The target was a conserved domain protein from Aquificota.

Target sequence: MEIKVKYRGKEQVLRFDKEKVTASDILKALGLSSEHAFVAKNGEIASEDEIISPEDSIKVVNAISGG

Starting minibinder sequence: SQRELLEALAEQARKYLVEPDDDTIELSDIIRFVDENPEAKEVLSLFESPNGSGIAQLWRELQQAAADGDLAKAVRYAKKFYIEVRRAIKELEQ

This is the structural model for those sequences.
Amino acid sequence: MEIKVKYRGKEQVLRFDKEKVTASDILKALGLSSEHAFVAKNGEIASEDEIISPEDSIKVVNAISGG
Amino acid sequence: SQRELLEALAEQARKYLVEPDDDTIELSDIIRFVDENPEAKEVLSLFESPNGSGIAQLWRELQQAAADGDLAKAVRYAKKFYIEVRRAIKELEQ
Repeated sequence: MEIKVKYRGKEQVLRFDKEKVTASDILKALGLSSEHAFVAKNGEIASEDEIISPEDSIKVVNAISGG
Repeated sequence: SQRELLEALAEQARKYLVEPDDDTIELSDIIRFVDENPEAKEVLSLFESPNGSGIAQLWRELQQAAADGDLAKAVRYAKKFYIEVRRAIKELEQ
């Protein structure tokens, strides 16, 4: 299953070898902690266990302390 | 109206939390959001329910986390705050 995600203003494709892909799987594939990152699925904040499909509009938001 | 005030605050929060520049929230963005809404405590108290949604309390916890420079808590309370505000708006639409 391939999921297109927008992160840091760029689109990329994540590939998963399983039928159920969660928001948590998306964050893990990007190397992000769920403590300060989350998935927006179709414009709404998704829980970590929410199921993601290839048709969903997926954006990942990460929080940083700045620099 | 009270509903319009709550909706305006929610839209501003969405700009910082859901549609941040470069899909990245900086702690300074959260601090700015808090600082730009000094009247939020008063507005949010109008939507407190006896069953305890706690929106004004979540706002105060967000303010404290921002003042402490605690990124993880600021993100956690900002998310909880946004979710509860959106829920309250939906209840008003009914």

Nothing was measured in the laboratory; all structures and effects on binding were predicted by a model.

## Candidate 1: L71K and V75A

L71K and V75A altered the binder's fifth helix, where Leu71 lay against target Ala63, Ile64 and Ser65, and Val75 grazed target Glu35 and Ala63. The pair was predicted to worsen binding greatly, and the starting design remained the parent. No reliable binding mode emerged. A charge placed against nonpolar groups may have been responsible, although the two effects could not be separated.

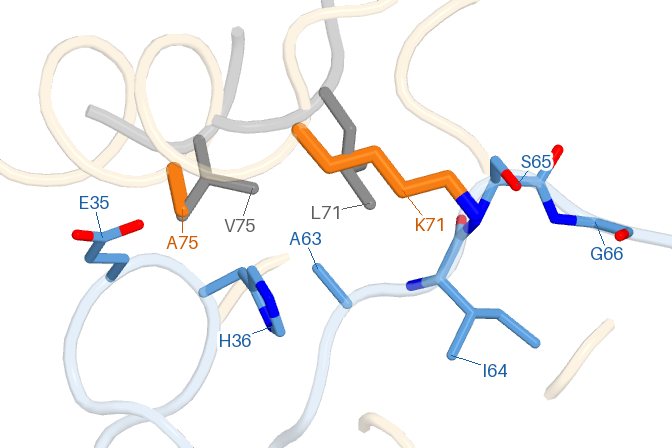
L71K and V75A overlaid on the parent's pose near target Glu35, Ala63, Ile64 and Ser65, with old side chains gray, new ones orange and target residues blue. Here and below, any dashes link polar atoms that lie close in one sampled model; the text goes by what most predictions agree on, which may be fewer bonds.

## Candidate 2: D23F

D23F replaced a binder loop aspartate that formed a salt bridge with target Lys59, hydrogen bonds to the backbone of target Arg8 and Gly9, and a main-chain hydrogen bond with target Asn62. According to the prediction, the mutation made the binder worse at holding the target, and it was dropped. The complex became uncertain, plausibly because a phenyl ring offers neither a negative charge nor oxygens to accept hydrogen bonds.

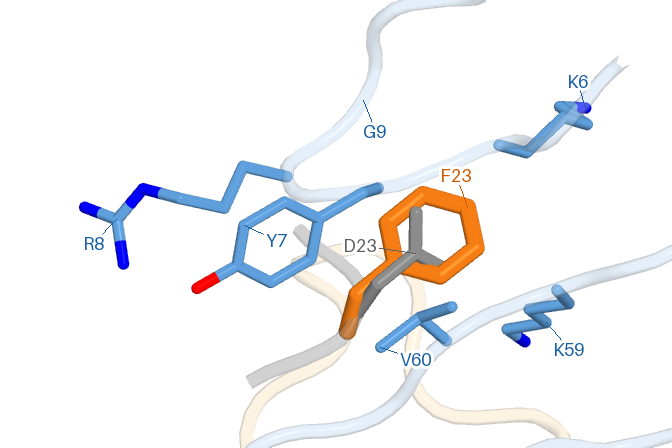
D23F beside target Arg8, Gly9 and Lys59.

## Candidate 3: D23Y and L71E

D23Y changed the same aspartate, while L71E replaced the leucine resting on target Ala63, Ile64 and Ser65. From what the model indicated, the pair likely diminished binding severely, and the parent was retained. The binder could not be placed with confidence, perhaps because a polar anchor and a nonpolar contact were disturbed at once.

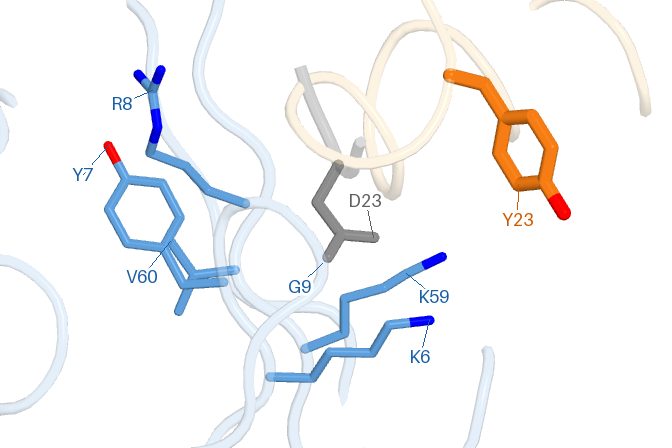
D23Y overlaid on the parent's pose near target Arg8, Gly9 and Lys59.

## Candidate 4: D23W and K79F

D23W removed the aspartate paired with target Lys59, and K79F replaced a fifth-helix lysine lying against target Phe38. Modelled binding worsened sharply, and neither mutation was kept. There was no dependable structure to inspect, so any benefit of an aromatic partner for Phe38 could not be distinguished from the probable cost of losing the aspartate.

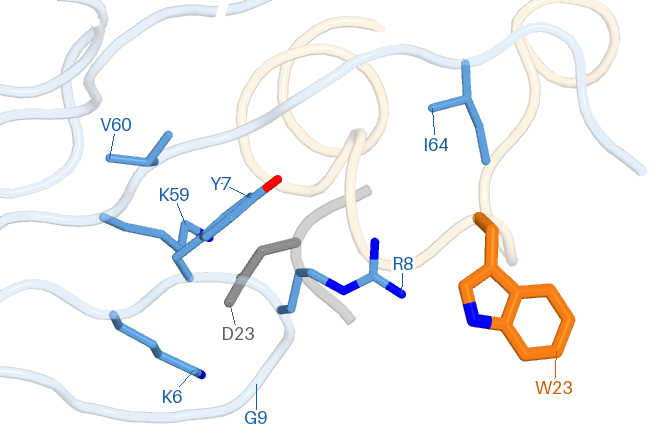
D23W overlaid on the parent's pose near target Arg8, Gly9, Lys59 and Ile64.

## Candidate 5: L17A and D22T

L17A shortened a first-helix leucine in marginal contact with target Phe38 and Val61, and D22T replaced a loop aspartate that brushed target Arg8 and Gly9. The prediction made this candidate far worse at holding the target, and it was discarded. Its placement was unresolved; lost nonpolar bulk, lost charge or both may have contributed.

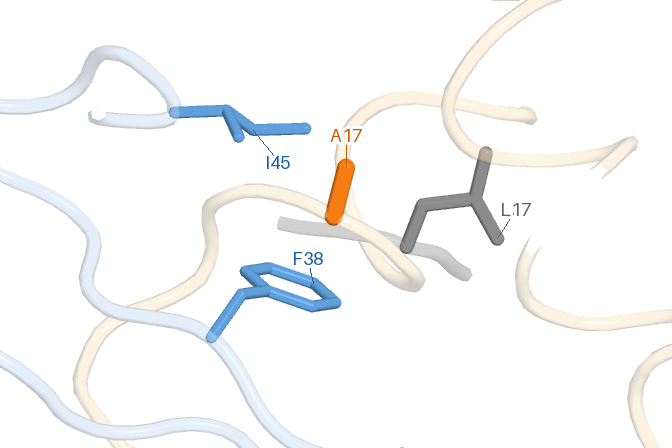
L17A overlaid on the parent's pose near target Phe38 and Ile45.

## Candidate 6: D22V

D22V changed only the aspartate at the fringe of target Arg8 and Gly9. Judging by the model, it likely diminished binding, and the parent stood. No trustworthy complex was obtained. The old contacts were too slight to explain this, but binder Asp22 may have shaped the loop or complemented the arginine's charge.

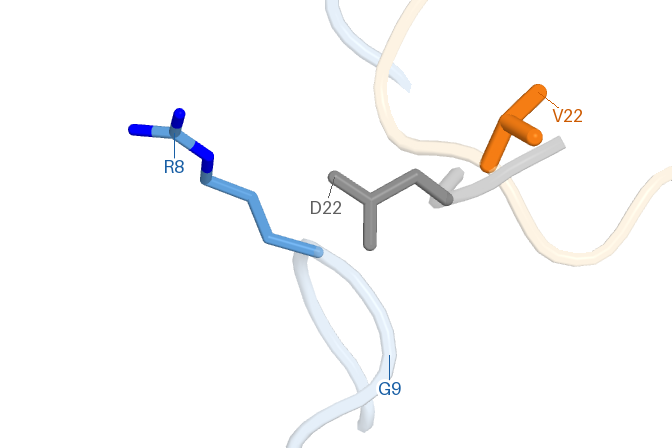
D22V beside target Arg8 and Gly9.

## Candidate 7: T24Q and E26R

T24Q and E26R lay in the binder's strand, where both original residues rested on target Ile64. Together they improved predicted binding, and this candidate became the parent. Both new side chains kept the Ile64 contact, and Arg26 also reached target Gly67. Elsewhere, binder Lys79 and Arg86 gained salt bridges with target Glu48 and Glu44, respectively. The gain may have reflected better overall seating, with neither mutation separately creditable.

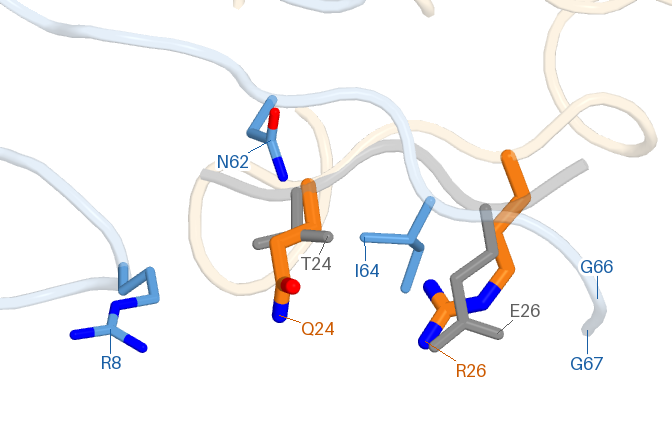
T24Q and E26R with target Arg8, Asn62, Ile64 and Gly67.

## Candidate 8: D23N

D23N put a neutral amide in place of the carboxylate that engaged target Lys59 and the backbone of Arg8 and Gly9. According to the prediction, the binder held the target less well, and the mutation was rejected. Asn23 kept hydrogen bonds to target Gly9 and Asn62 and touched Lys6, but lost the salt bridge and the bond to Arg8. Because its size was nearly unchanged, the carboxylate itself appeared to matter.

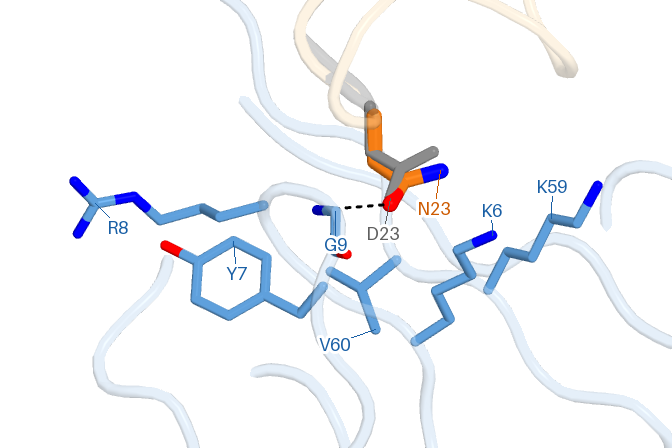
D23N with target Lys6, Arg8, Gly9 and Lys59.

## Candidate 9: P20A and A72N

P20A replaced a loop proline lying on target Val61, and A72N enlarged a fifth-helix residue that scarcely reached target Glu35 and His36. From the model's estimate, the pair likely had little effect on binding, and the parent was unchanged. Ala20 made no persistent contact, whereas Asn72 met target His36. Other packing contacts came and went, so gains and losses may have cancelled.

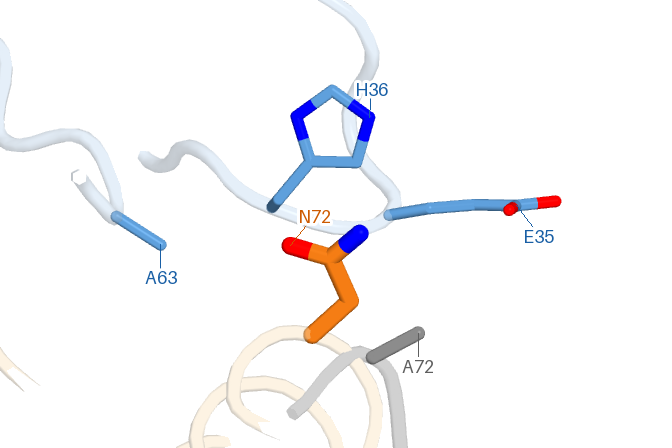
A72N beside target Glu35, His36 and Ala63.

## Candidate 10: D23H and L27F

D23H replaced the salt-bridge partner of target Lys59, and L27F changed a second-helix leucine that had no stable target contact in this parent. Computed binding worsened greatly, and both were set aside. No convincing pose was found. Histidine's inability to supply a negative charge fitted the earlier results at this position, though the larger Phe27 might also have interfered.

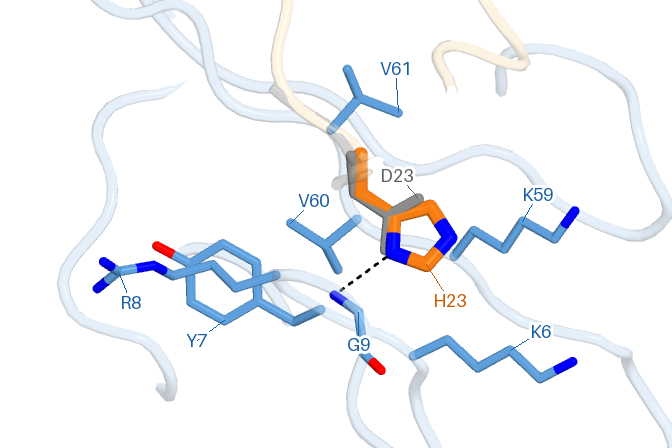
D23H beside target Arg8, Gly9 and Lys59.

## Candidate 11: I25V and K73R

I25V trimmed a strand residue that touched target Val61 and formed main-chain hydrogen bonds with target Asn62 and Ile64; K73R changed a fifth-helix lysine without lasting target contact. The binder was predicted to hold the target better, and both mutations entered the parent. Val25 preserved those interactions and added target Phe38, while binder Leu71 gained contact with target Ile64. The smaller β-branched residue may have let the strand settle more snugly, but an indirect effect of Arg73, which still did not engage the target, could not be excluded.

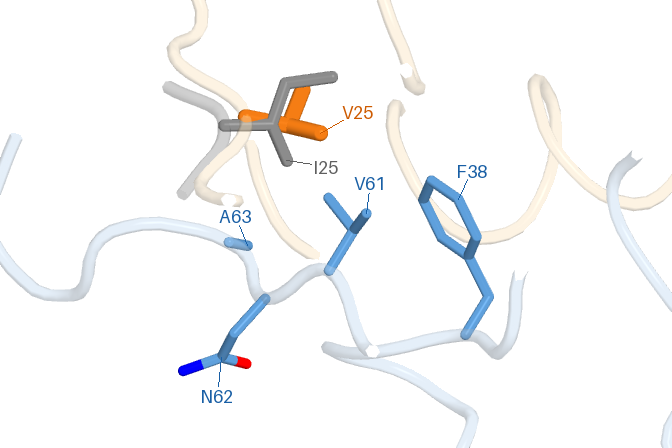
I25V with target Phe38, Val61, Asn62 and Ala63.

## Candidate 12: L71V and A72Q

L71V shortened the leucine covering target Ala63 and Ile64, and A72Q lengthened the alanine bordering target Glu35 and His36. By the model's account, the pair likely diminished binding substantially, and it was not adopted. The binding mode became uncertain. Valine may have lacked leucine's reach and suited the helix less well, although the glutamine could have shared the blame.

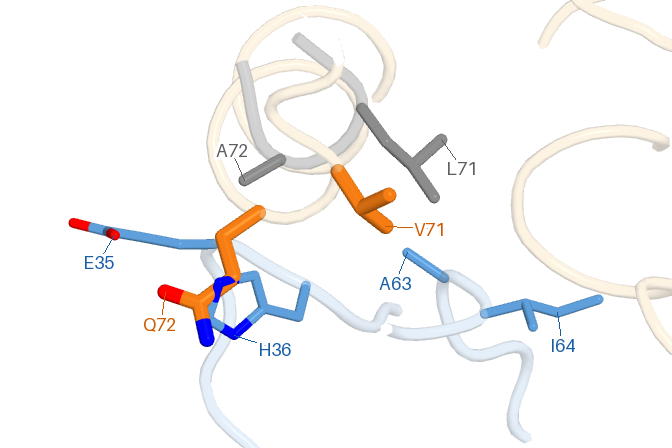
L71V and A72Q overlaid on the parent's pose near target Glu35, His36, Ala63 and Ile64.

## Candidate 13: L17F

L17F enlarged the first-helix leucine, which in this parent contacted target Ile45. The mutation improved modelled binding and was carried forward. Phe17 lay against target Phe38, and binder Leu27, Val75 and Ala78 gained contacts with target Ser65, Glu35 and Phe38, respectively. The meeting of two aromatic rings probably filled out the nonpolar centre of the interface.

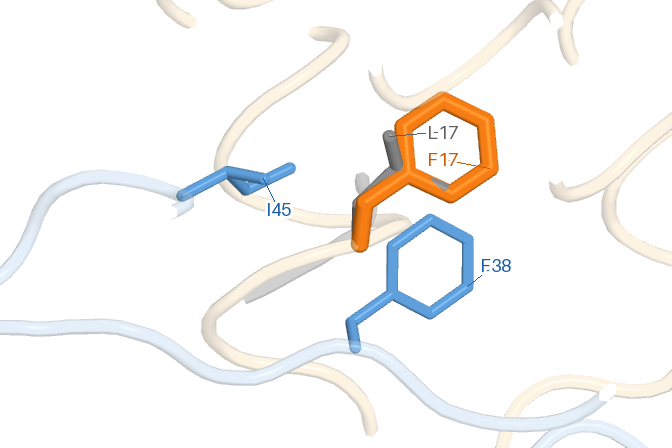
L17F beside target Phe38 and Ile45.

## Candidate 14: V75L

V75L extended the fifth-helix valine that sat against target Glu35 and Phe38. According to the prediction, it made the binder much worse at holding the target, and valine was retained. Leu75 touched target His36, Ala37, Phe38 and Ala63, but binder Phe17 lost Phe38, and binder Val18 and Glu19 lost their hydrogen bond and salt bridge to target Lys59. The extra bulk seemed to gain local contact by levering another part of the binder away.

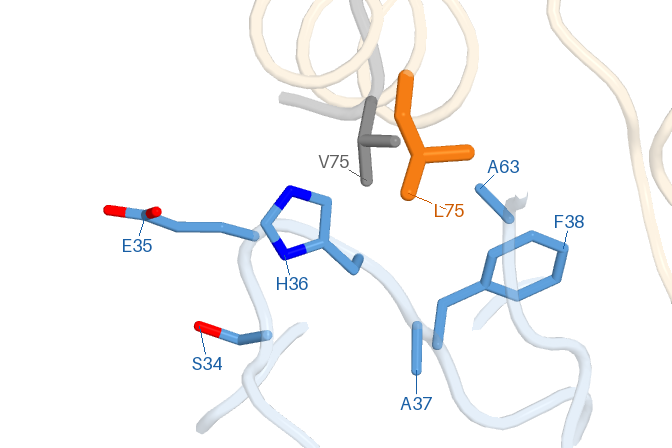
V75L among target Glu35, His36, Ala37, Phe38 and Ala63.

## Candidate 15: I83A

I83A truncated a fifth-helix isoleucine resting on target Ile45 and Ser47. The model suggested that binding was likely much diminished, and the parent was kept. Ala83 no longer reached the target consistently, binder Phe17 lost target Phe38, and binder Arg14 and Val18 lost hydrogen bonds to target Gly43 and Lys59. The isoleucine may therefore have supported the seating of the first helix as well as its own.

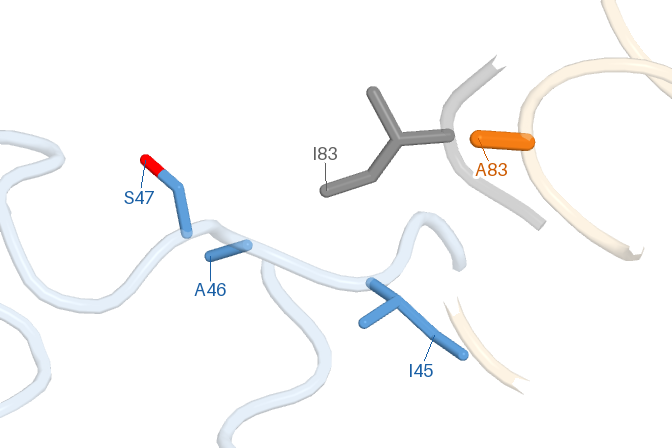
I83A beside target Ile45, Ala46 and Ser47.

## Candidate 16: Y82N

Y82N replaced a fifth-helix tyrosine that hydrogen-bonded to target Glu44 and leaned on target Ile45. Predicted binding improved, and the mutation was accepted. Asn82 kept the Ile45 contact, while binder Lys90 formed a salt bridge with Glu44. Binder Val18 gained contact with target Gly43 as binder Arg14 lost its hydrogen bond there. Removing the ring may have allowed a charge pair to replace a neutral hydrogen bond.

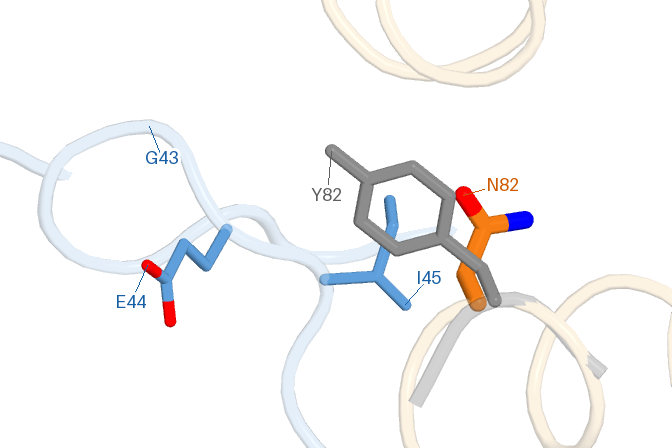
Y82N beside target Gly43, Glu44 and Ile45.

## The final design and the target's preferences

Candidate 16 was the best design overall. It carried L17F, T24Q, I25V, E26R, K73R and Y82N, and was predicted to bind far better than the starting design, with a confidently modelled interface.

Final sequence: SQRELLEALAEQARKYFVEPDDDQVRLSDIIRFVDENPEAKEVLSLFESPNGSGIAQLWRELQQAAADGDLARAVRYAKKFNIEVRRAIKELEQ

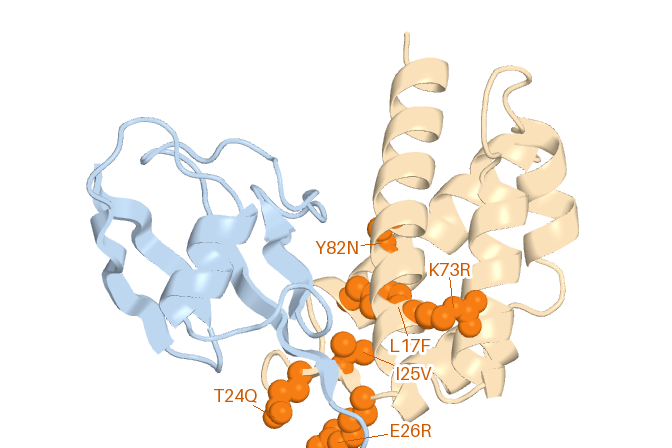
The final complex, with the target pale blue, the binder pale orange and side chains differing from the start shown as orange spheres.

The predictions favored a binder whose backbone at positions 23, 25 and 27 paired with target Asn62 and Ile64, led in by an acidic loop. Binder Asp23 was best left to engage target Lys59 and the backbone of Arg8 and Gly9, with binder Glu19 sharing the lysine and Asp22 retained alongside. Even asparagine was a poorer choice at position 23.

Around target Phe38, Ile45, Val61 and Ala63, the model preferred nonpolar binder side chains of closely matched size: an aromatic ring at 17, valine at 75 and isoleucine at 83. Valine at 25 and leucine at 71 fitted this pattern, though their evidence came only from paired mutations, as did that for Gln24 and Arg26. Near target Glu44 and Glu48, the favored arrangement was a compact binder Asn82 with salt bridges from binder Lys79 and Lys90. The predictions argued against removing Asp22 or Asp23, enlarging Val75, truncating Ile83 and, less certainly, charging or shortening Leu71.